Interviewer: The target is an anti-sigma factor antagonist from Amycolatopsis bartoniae, possibly just one domain: MRVNVEKHGEGTVLAVSGDIDMVTAPEFEKQVLAVVRERPGTLVVDLGGVDFLGSAGLTALVAAHQEAGDHTELKVVAASSATARPLQLTGLDQEIPVFATRDEALGG

The starting design is an 87-residue minibinder: SRKLGEAIEQLAFAFFLAFRMGKGGDAEKAIKKILEKILEENDLDDEEVNILRDIYDQFMDARNDPPKLKKLQLSMDEKRRELIKND

Predicted structure:
């Protein structure tokens, strides 16, 4: 699993590649929470390079959403069956805005 | 089966979310309602229902045994990887 942090104006993109499973989710959660705690106006978690999003990864996103509160708008980029489908099946896409592309998440 | 794989995924997420975020009777009631909803919505055959109920029972038996819960979560992740790989 690889994580890159990118600044895009007032927004921050956290781009993830590889698998988010029981082994890698602790590092994923640590990285996302570290960015949220810097209080960006917007944080986009881009899962475009993720081949597997397990239950541990979904709980890390919930933790990030809770930490973001009102100070950071948390958004997710997910378009594949490996990422968008778990978000849909669990209803997490009703709590965290999910977009098909990074451009849509950043507002165009 | 894709339906069964999706149902397992929903149940696993509901269980681990409840375990991570909340405890006690309220979490158990929430998970049971989610199991019932999954059974209603996924048009599973009797064998698939039995598999899902057995997985639910395994999670409930393990809920106060962290090493056993971790083993179950890894097993469920492995099963889901196989389902994705075969799509």
């Amino acid at each position: 699993m690889r994580v890159n942090v990118e600044k895009h104006g007032e927004g921050t993109v956290l781009a993830v590649s590889g698998d988010i499973d029981m082994v890698t989710a602790p590092e994923f959660e640590k990285q996302v929470l570290a960015v949220v705690r810097e209080r960006p106006g917007t944080l986009v978690v881009d899962l475009g390079g993720v081949d597997f999003l397990g239950s541990a990864g979904l709980t890390a996103l919930v933790a990030a959403h809770q930490e973001a509160g009102d100070h950071t708008e948390l958004k997710v980029v997910a378009a594949s069956s490996a990422t968008a489908r778990p978000l849909q099946l669990t209803g997490l896409d009703q709590e965290i805005p999910v977009f098909a592309t990074r451009d849509e998440a950043l507002g165009g | 089966s894709r339906k069964l794989g999706e149902a397992i995924e929903q149940l696993a997420f509901a269980f681990f979310l409840a375990f991570r975020m909340g405890k006690g009777g309220d979490a158990e009631k929430a998970i049971k309602k989610i199991l019932e909803k999954i059974l209603e919505e996924n048009d599973l055959d009797d064998e698939e229902v039995n598999i899902l109920r057995d997985i639910y029972d395994q999670f409930m038996d393990a809920r106060n045994d962290p090493p056993k819960l971790k083993k179950l979560q890894l097993s469920m992740d492995e099963k889901r990887r196989e389902l994705i790989k075969n799509d």

How does it sit?

Designer: Every structure and binding effect here is a prediction, with no binder made or tested. Binder helix 1 lies against the target's L58, T59, V62, L89 and T90, and forms salt bridges with its R85 and E29. Helix 4 covers the target's loop residues M22 and F52 and pairs with its acidic D19 and D21.

Interviewer: The first candidate changes the binder's E to L at position 9 and Q to R at position 10, in helix 1.

Designer: E9 grazes the target's L89, while Q10 rests on it and hydrogen-bonds to its backbone. The pair is expected to help greatly and becomes the working design. L9 settles against the target's S55, L58 and P86, and R10 keeps the L89 packing without the hydrogen bond. Leucine plausibly suits this largely nonpolar patch better than glutamate, though neither mutation is isolated.

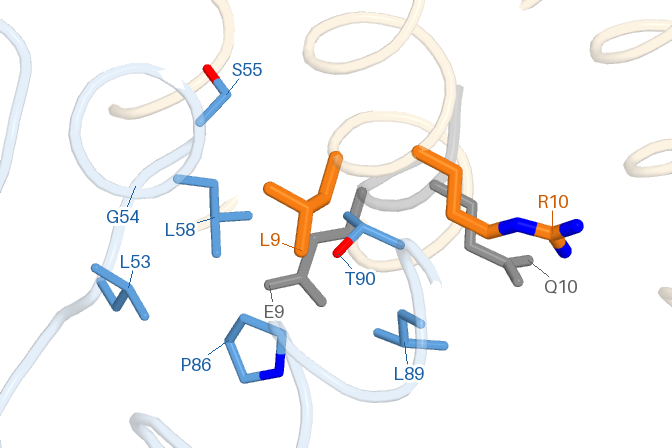
E to L at position 9 and Q to R at position 10 near the target's L58, P86 and L89, with old side chains gray, new ones orange and target residues blue. Here and below, any dashes link polar atoms that lie close in one sampled model; the description keeps to bonds found in a majority of the models.

Interviewer: What about E to D at position 6?

Designer: The binder's E6 forms a salt bridge with the target's R85 and touches its L89. No real change is expected, so the working design stands. Aspartate preserves both contacts, suggesting that a shorter acid suffices.

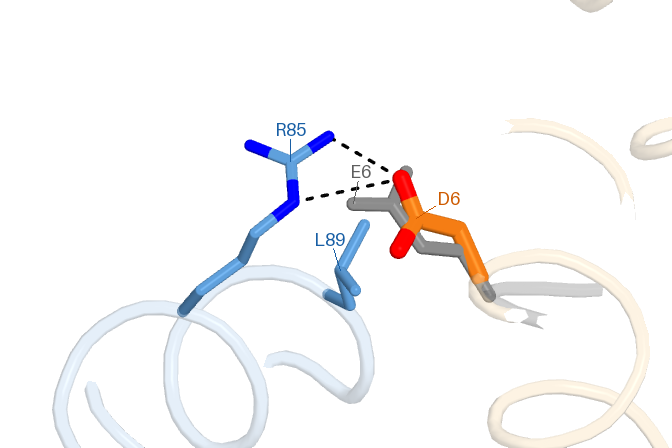
E to D at position 6, beside the target's R85 and L89.

Interviewer: And F to R at position 13 with L to M at position 17?

Designer: The binder's F13 lies against the target's L58, V62 and T90, and L17 against V62. This is expected to hurt badly. No reliable binding arrangement emerges. Burying a charge among nonpolar residues could be costly, but methionine may share the blame.

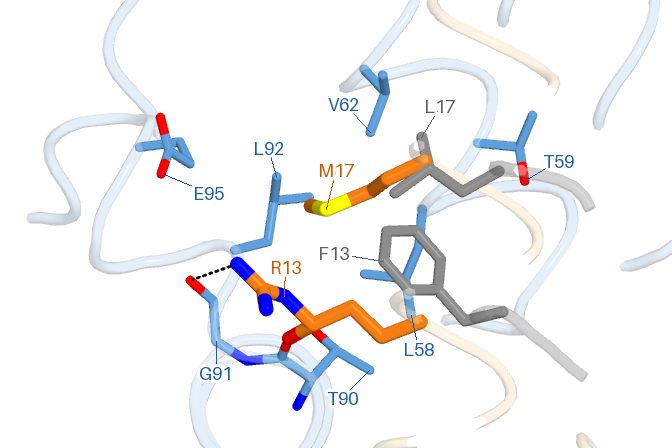
F to R at position 13 and L to M at position 17, near the target's L58, V62 and T90.

Interviewer: Over in helix 4, D to M at position 77?

Designer: In the working design, D77 touches the target's F52 and G54 and hydrogen-bonds to both the side chain and backbone of its S55. Expect this to hurt severely. The complex becomes uncertain, perhaps because methionine cannot reproduce those polar bonds.

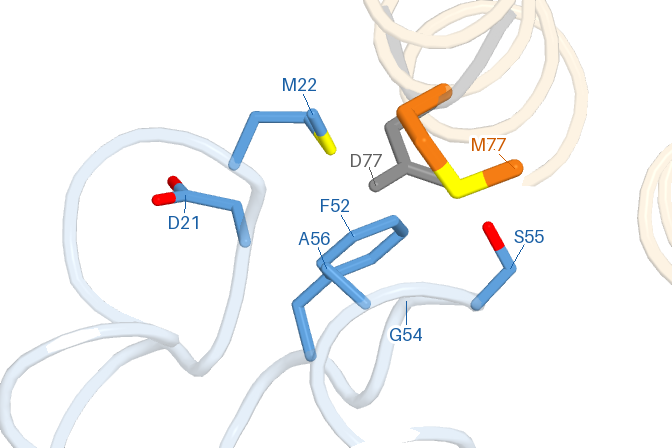
D to M at position 77, by the target's F52, G54 and S55.

Interviewer: Take E to K at position 6, L to M at position 9, K to Y at position 70 and R to H at position 81.

Designer: On the target, E6 pairs with R85, L9 meets the L58 patch, K70 touches M22, and R81 bridges D19 and D21 beside F52. The combination is expected to hurt greatly. It has no dependable placement. Lysine facing the target's R85 could repel, and mostly neutral histidine would weaken the acid pairing, but the causes are entangled.

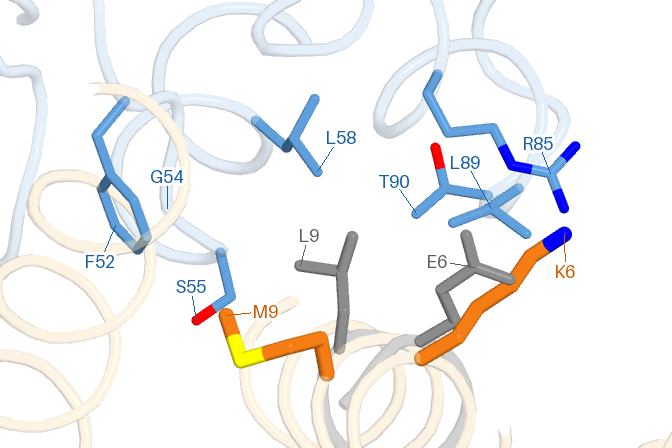
E to K at position 6 and L to M at position 9, overlaid on the earlier pose near the target's L58 and R85.

Interviewer: How about E to L at position 6 alone?

Designer: That replaces the acid contacting the target's R85 and L89, and it is expected to hurt. Leucine still reaches L89, but the salt bridge disappears and the binder's R10 leaves L89. Since aspartate is tolerated, the negative charge probably matters.

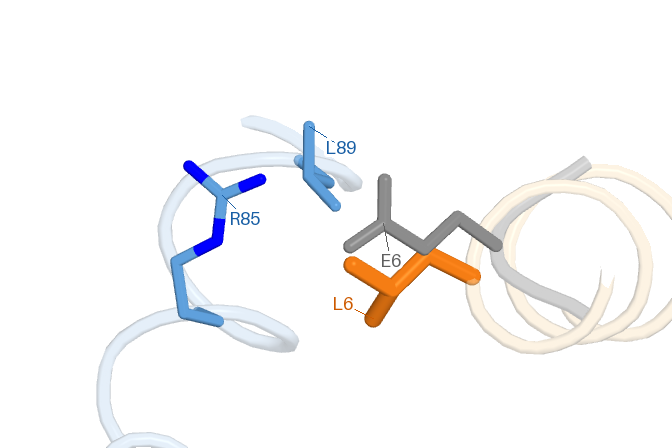
E to L at position 6, next to the target's R85 and L89.

Interviewer: Suppose that mutation comes with A to G at position 12, L to Y at position 17 and R to I at position 81.

Designer: Besides E6's contacts, A12 brushes the target's S55, L17 meets its V62, and R81 pairs with its D19 and D21. This set is also expected to hurt. L6 and I81 keep nonpolar contacts but lose their salt bridges, G12 has no steady partner, and Y17 meets the target's E95 instead. Lost charge pairing is a plausible cause.

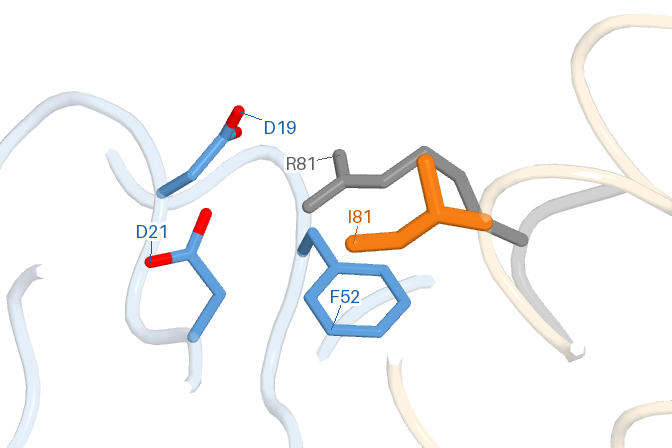
R to I at position 81, with the target's D19, D21 and F52.

Interviewer: What of L to W at position 9, F to Y at position 13, L to F at position 17 and R to M at position 81?

Designer: The helix 1 residues cover the target's surface around L58 and V62, while R81 engages its acidic loop. Together these are expected to hurt heavily. The binder finds no convincing position. Larger side chains may crowd the interface, and methionine removes a charge.

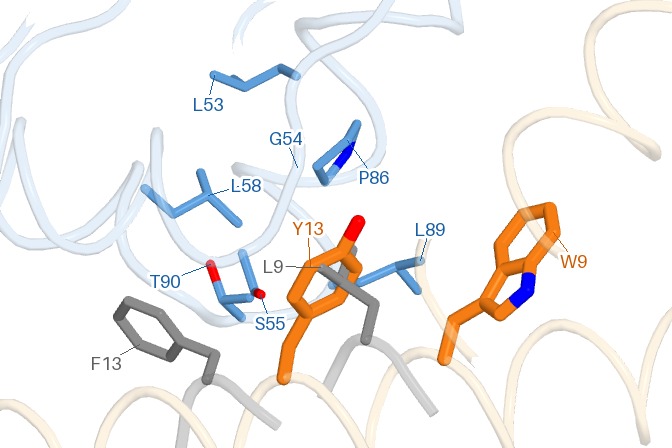
L to W at position 9 and F to Y at position 13, near the target's L58, P86 and T90.

Interviewer: And F to L at position 13 with L to M at position 17?

Designer: Both original residues touch the target's V62, with F13 extending to its L58 and T90. Again the prediction is that this hurts badly. No trustworthy complex forms, although both replacements are hydrophobic. The ring's shape may matter, but M17 appears in the arginine candidate too and could explain both losses.

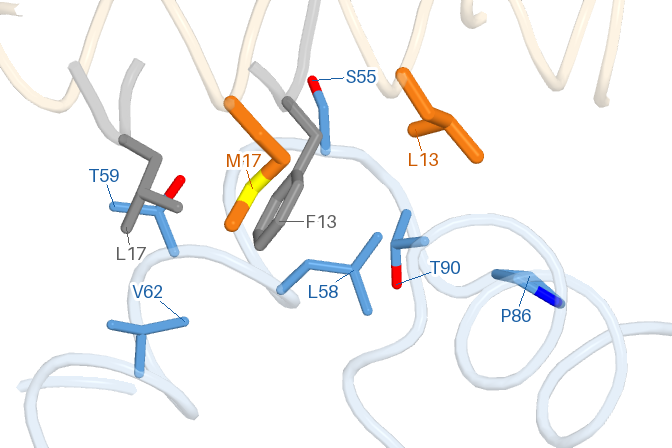
F to L at position 13 and L to M at position 17, by the target's L58, V62 and T90.

Interviewer: Consider E to D at position 6, L to M at position 9, D to N at position 77 and R to K at position 80.

Designer: On the target, E6 pairs with R85, L9 touches L58, D77 bonds to S55, and R80 lies on F52 while bonding to the L53 backbone. Conservative as they look, these mutations are expected to hurt greatly. The arrangement is unresolved. D6 is tolerated alone, so suspicion falls on the others.

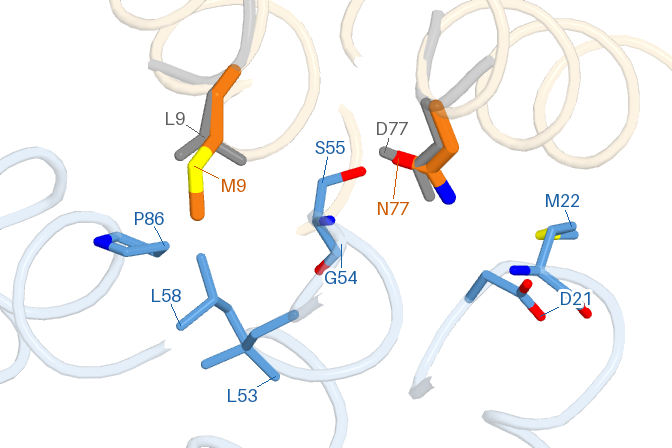
L to M at position 9 and D to N at position 77, overlaid on the earlier pose near the target's S55 and L58.

Interviewer: What does R to I at position 80 do?

Designer: It removes the arginine contacting the target's F52 and L53. Predicted binding barely moves, and the working design stays. I80 meets the target's P86, while the binder's L9 shifts toward the target's L89. New packing may offset the lost hydrogen bond.

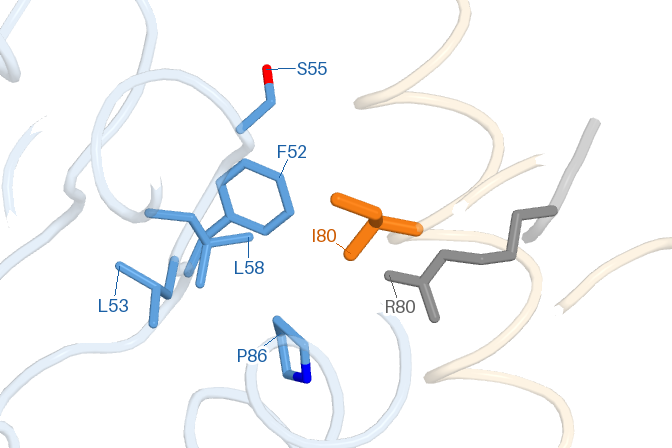
R to I at position 80 near the target's F52, L53 and P86, with the old binder overlaid on the new pose.

Interviewer: And D to P at position 77?

Designer: Replacing this partner of the target's S55 is expected to hurt severely. No credible placement remains. Like methionine, proline lacks the carboxylate, and it may also distort helix 4.

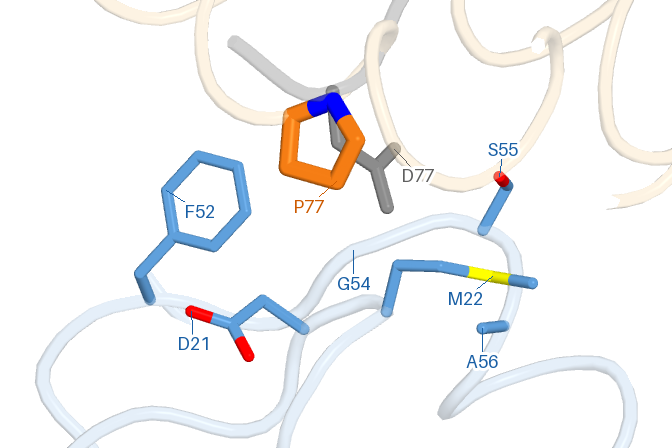
D to P at position 77, overlaid on the earlier pose beside the target's G54 and S55.

Interviewer: What about R to I at position 80 plus R to K at position 81?

Designer: Both arginines touch the target's F52; R80 also bonds to its L53, and R81 to its D19 and D21. The expected effect is about neutral, so neither mutation is adopted. I80 contacts the target's G54 and P86, and K81 retains F52 without the salt bridges. Those bridges seem dispensable in this arrangement.

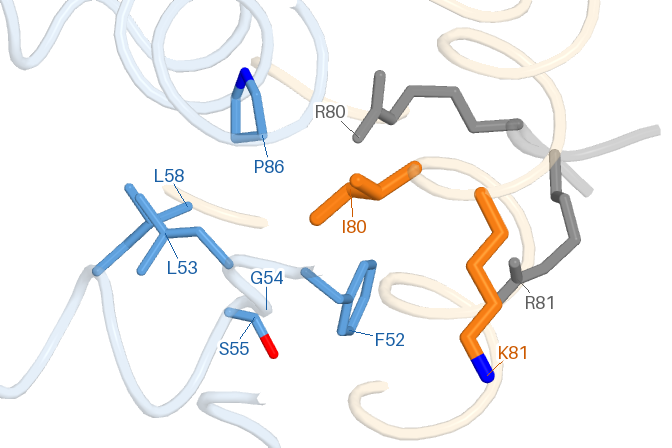
R to I at position 80 and R to K at position 81 near the target's F52 and P86, with the old binder overlaid on the new pose.

Interviewer: How does L to Y at position 9 fare?

Designer: L9 nestles against the target's S55, L58 and P86. Tyrosine is expected to hurt. It touches the target's L89 instead, and the binder's F13 loses the target's V62, suggesting the ring fits poorly in leucine's space.

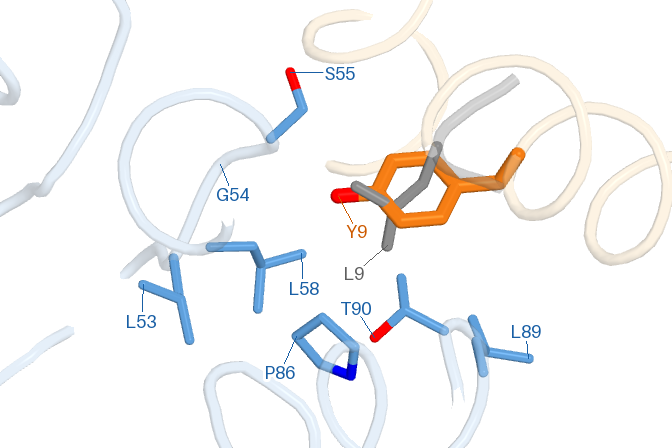
L to Y at position 9, among the target's S55, L58, P86 and L89.

Interviewer: Now R to Q at position 2, E to D at position 6, A to G at position 12 and R to K at position 81.

Designer: R2 has no steady contact. On the target, E6 pairs with R85, A12 skims S55, and R81 bridges D19 and D21. This combination is expected to help greatly and becomes the working design. D6 and K81 keep the salt bridges, and L9 gains the target's G54 and L89, plus a backbone hydrogen bond to its S55. Glycine may permit a closer approach, and Q2 removes a positive charge near the target's R85, but no single mutation can be credited.

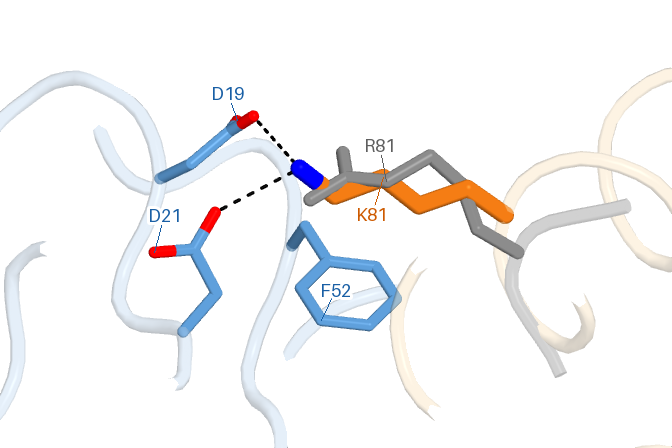
R to K at position 81, facing the target's D19, D21 and F52.

Interviewer: What about N to P at position 42?

Designer: N42 sits in a binder loop without steady target contact. The mutation is expected to help and is carried forward. Proline has no steady contact either, and the binder's K3 now nears the target's like-charged R85, so contacts don't explain the gain. Loop stiffening is one possibility.

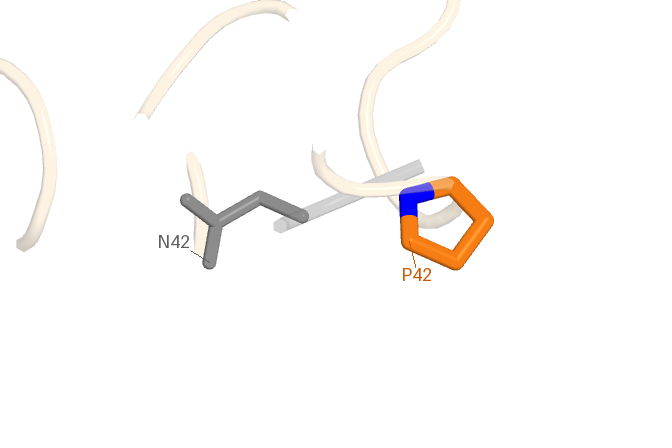
N to P at position 42, with the old binder overlaid on the new pose and no target residue close enough to draw.

Interviewer: And D to N at position 43 with Q to M at position 73?

Designer: The binder's loop residue D43 has no lasting target contact, while Q73 rests on the target's M22. These are expected to make little difference and are not kept. N43 stays clear and M73 retains M22, which apparently accepts either neighbor.

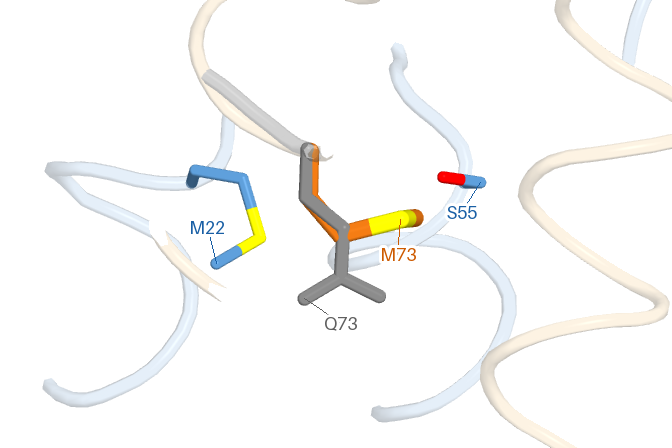
Q to M at position 73, beside the target's M22 and S55.

Interviewer: Which design comes out best?

Designer: The working design with Q2, D6, L9, R10, G12, P42 and K81, predicted to bind far better than the start: SQKLGDAILRLGFAFFLAFRMGKGGDAEKAIKKILEKILEEPDLDDEEVNILRDIYDQFMDARNDPPKLKKLQLSMDEKRKELIKND

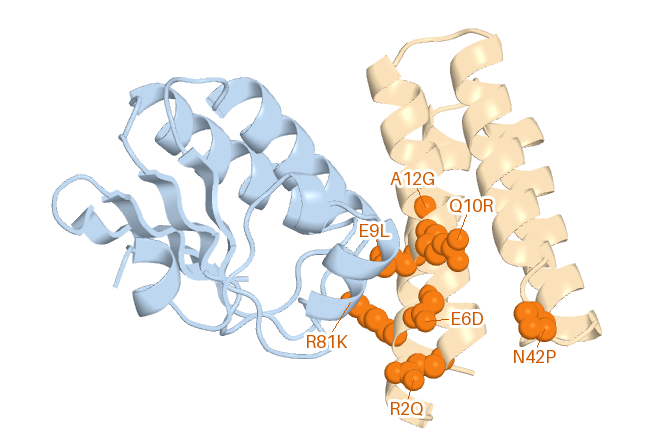
The final complex, target pale blue and binder pale orange, with side chains that differ from the start as orange spheres.

Interviewer: So what does this target want?

Designer: The predictions favor leucine at binder position 9 and phenylalanine at 13 against the target's L58 patch, with their backbones bonding to its S55. Binder F16 spans the target's M22 and T59. Position 6 wants an acid facing the target's R85, and the best design pairs lysine at 81 with the target's D19 and D21. Aspartate is favored at 77, where it ends up bonding to the target's M22 backbone. Positions 73 and 80 tolerate some nonpolar substitution, and proline suits loop position 42. The predictions argue against removing the acid at 6 or 77, putting a bulky ring at 9, or replacing F13 and L17 together.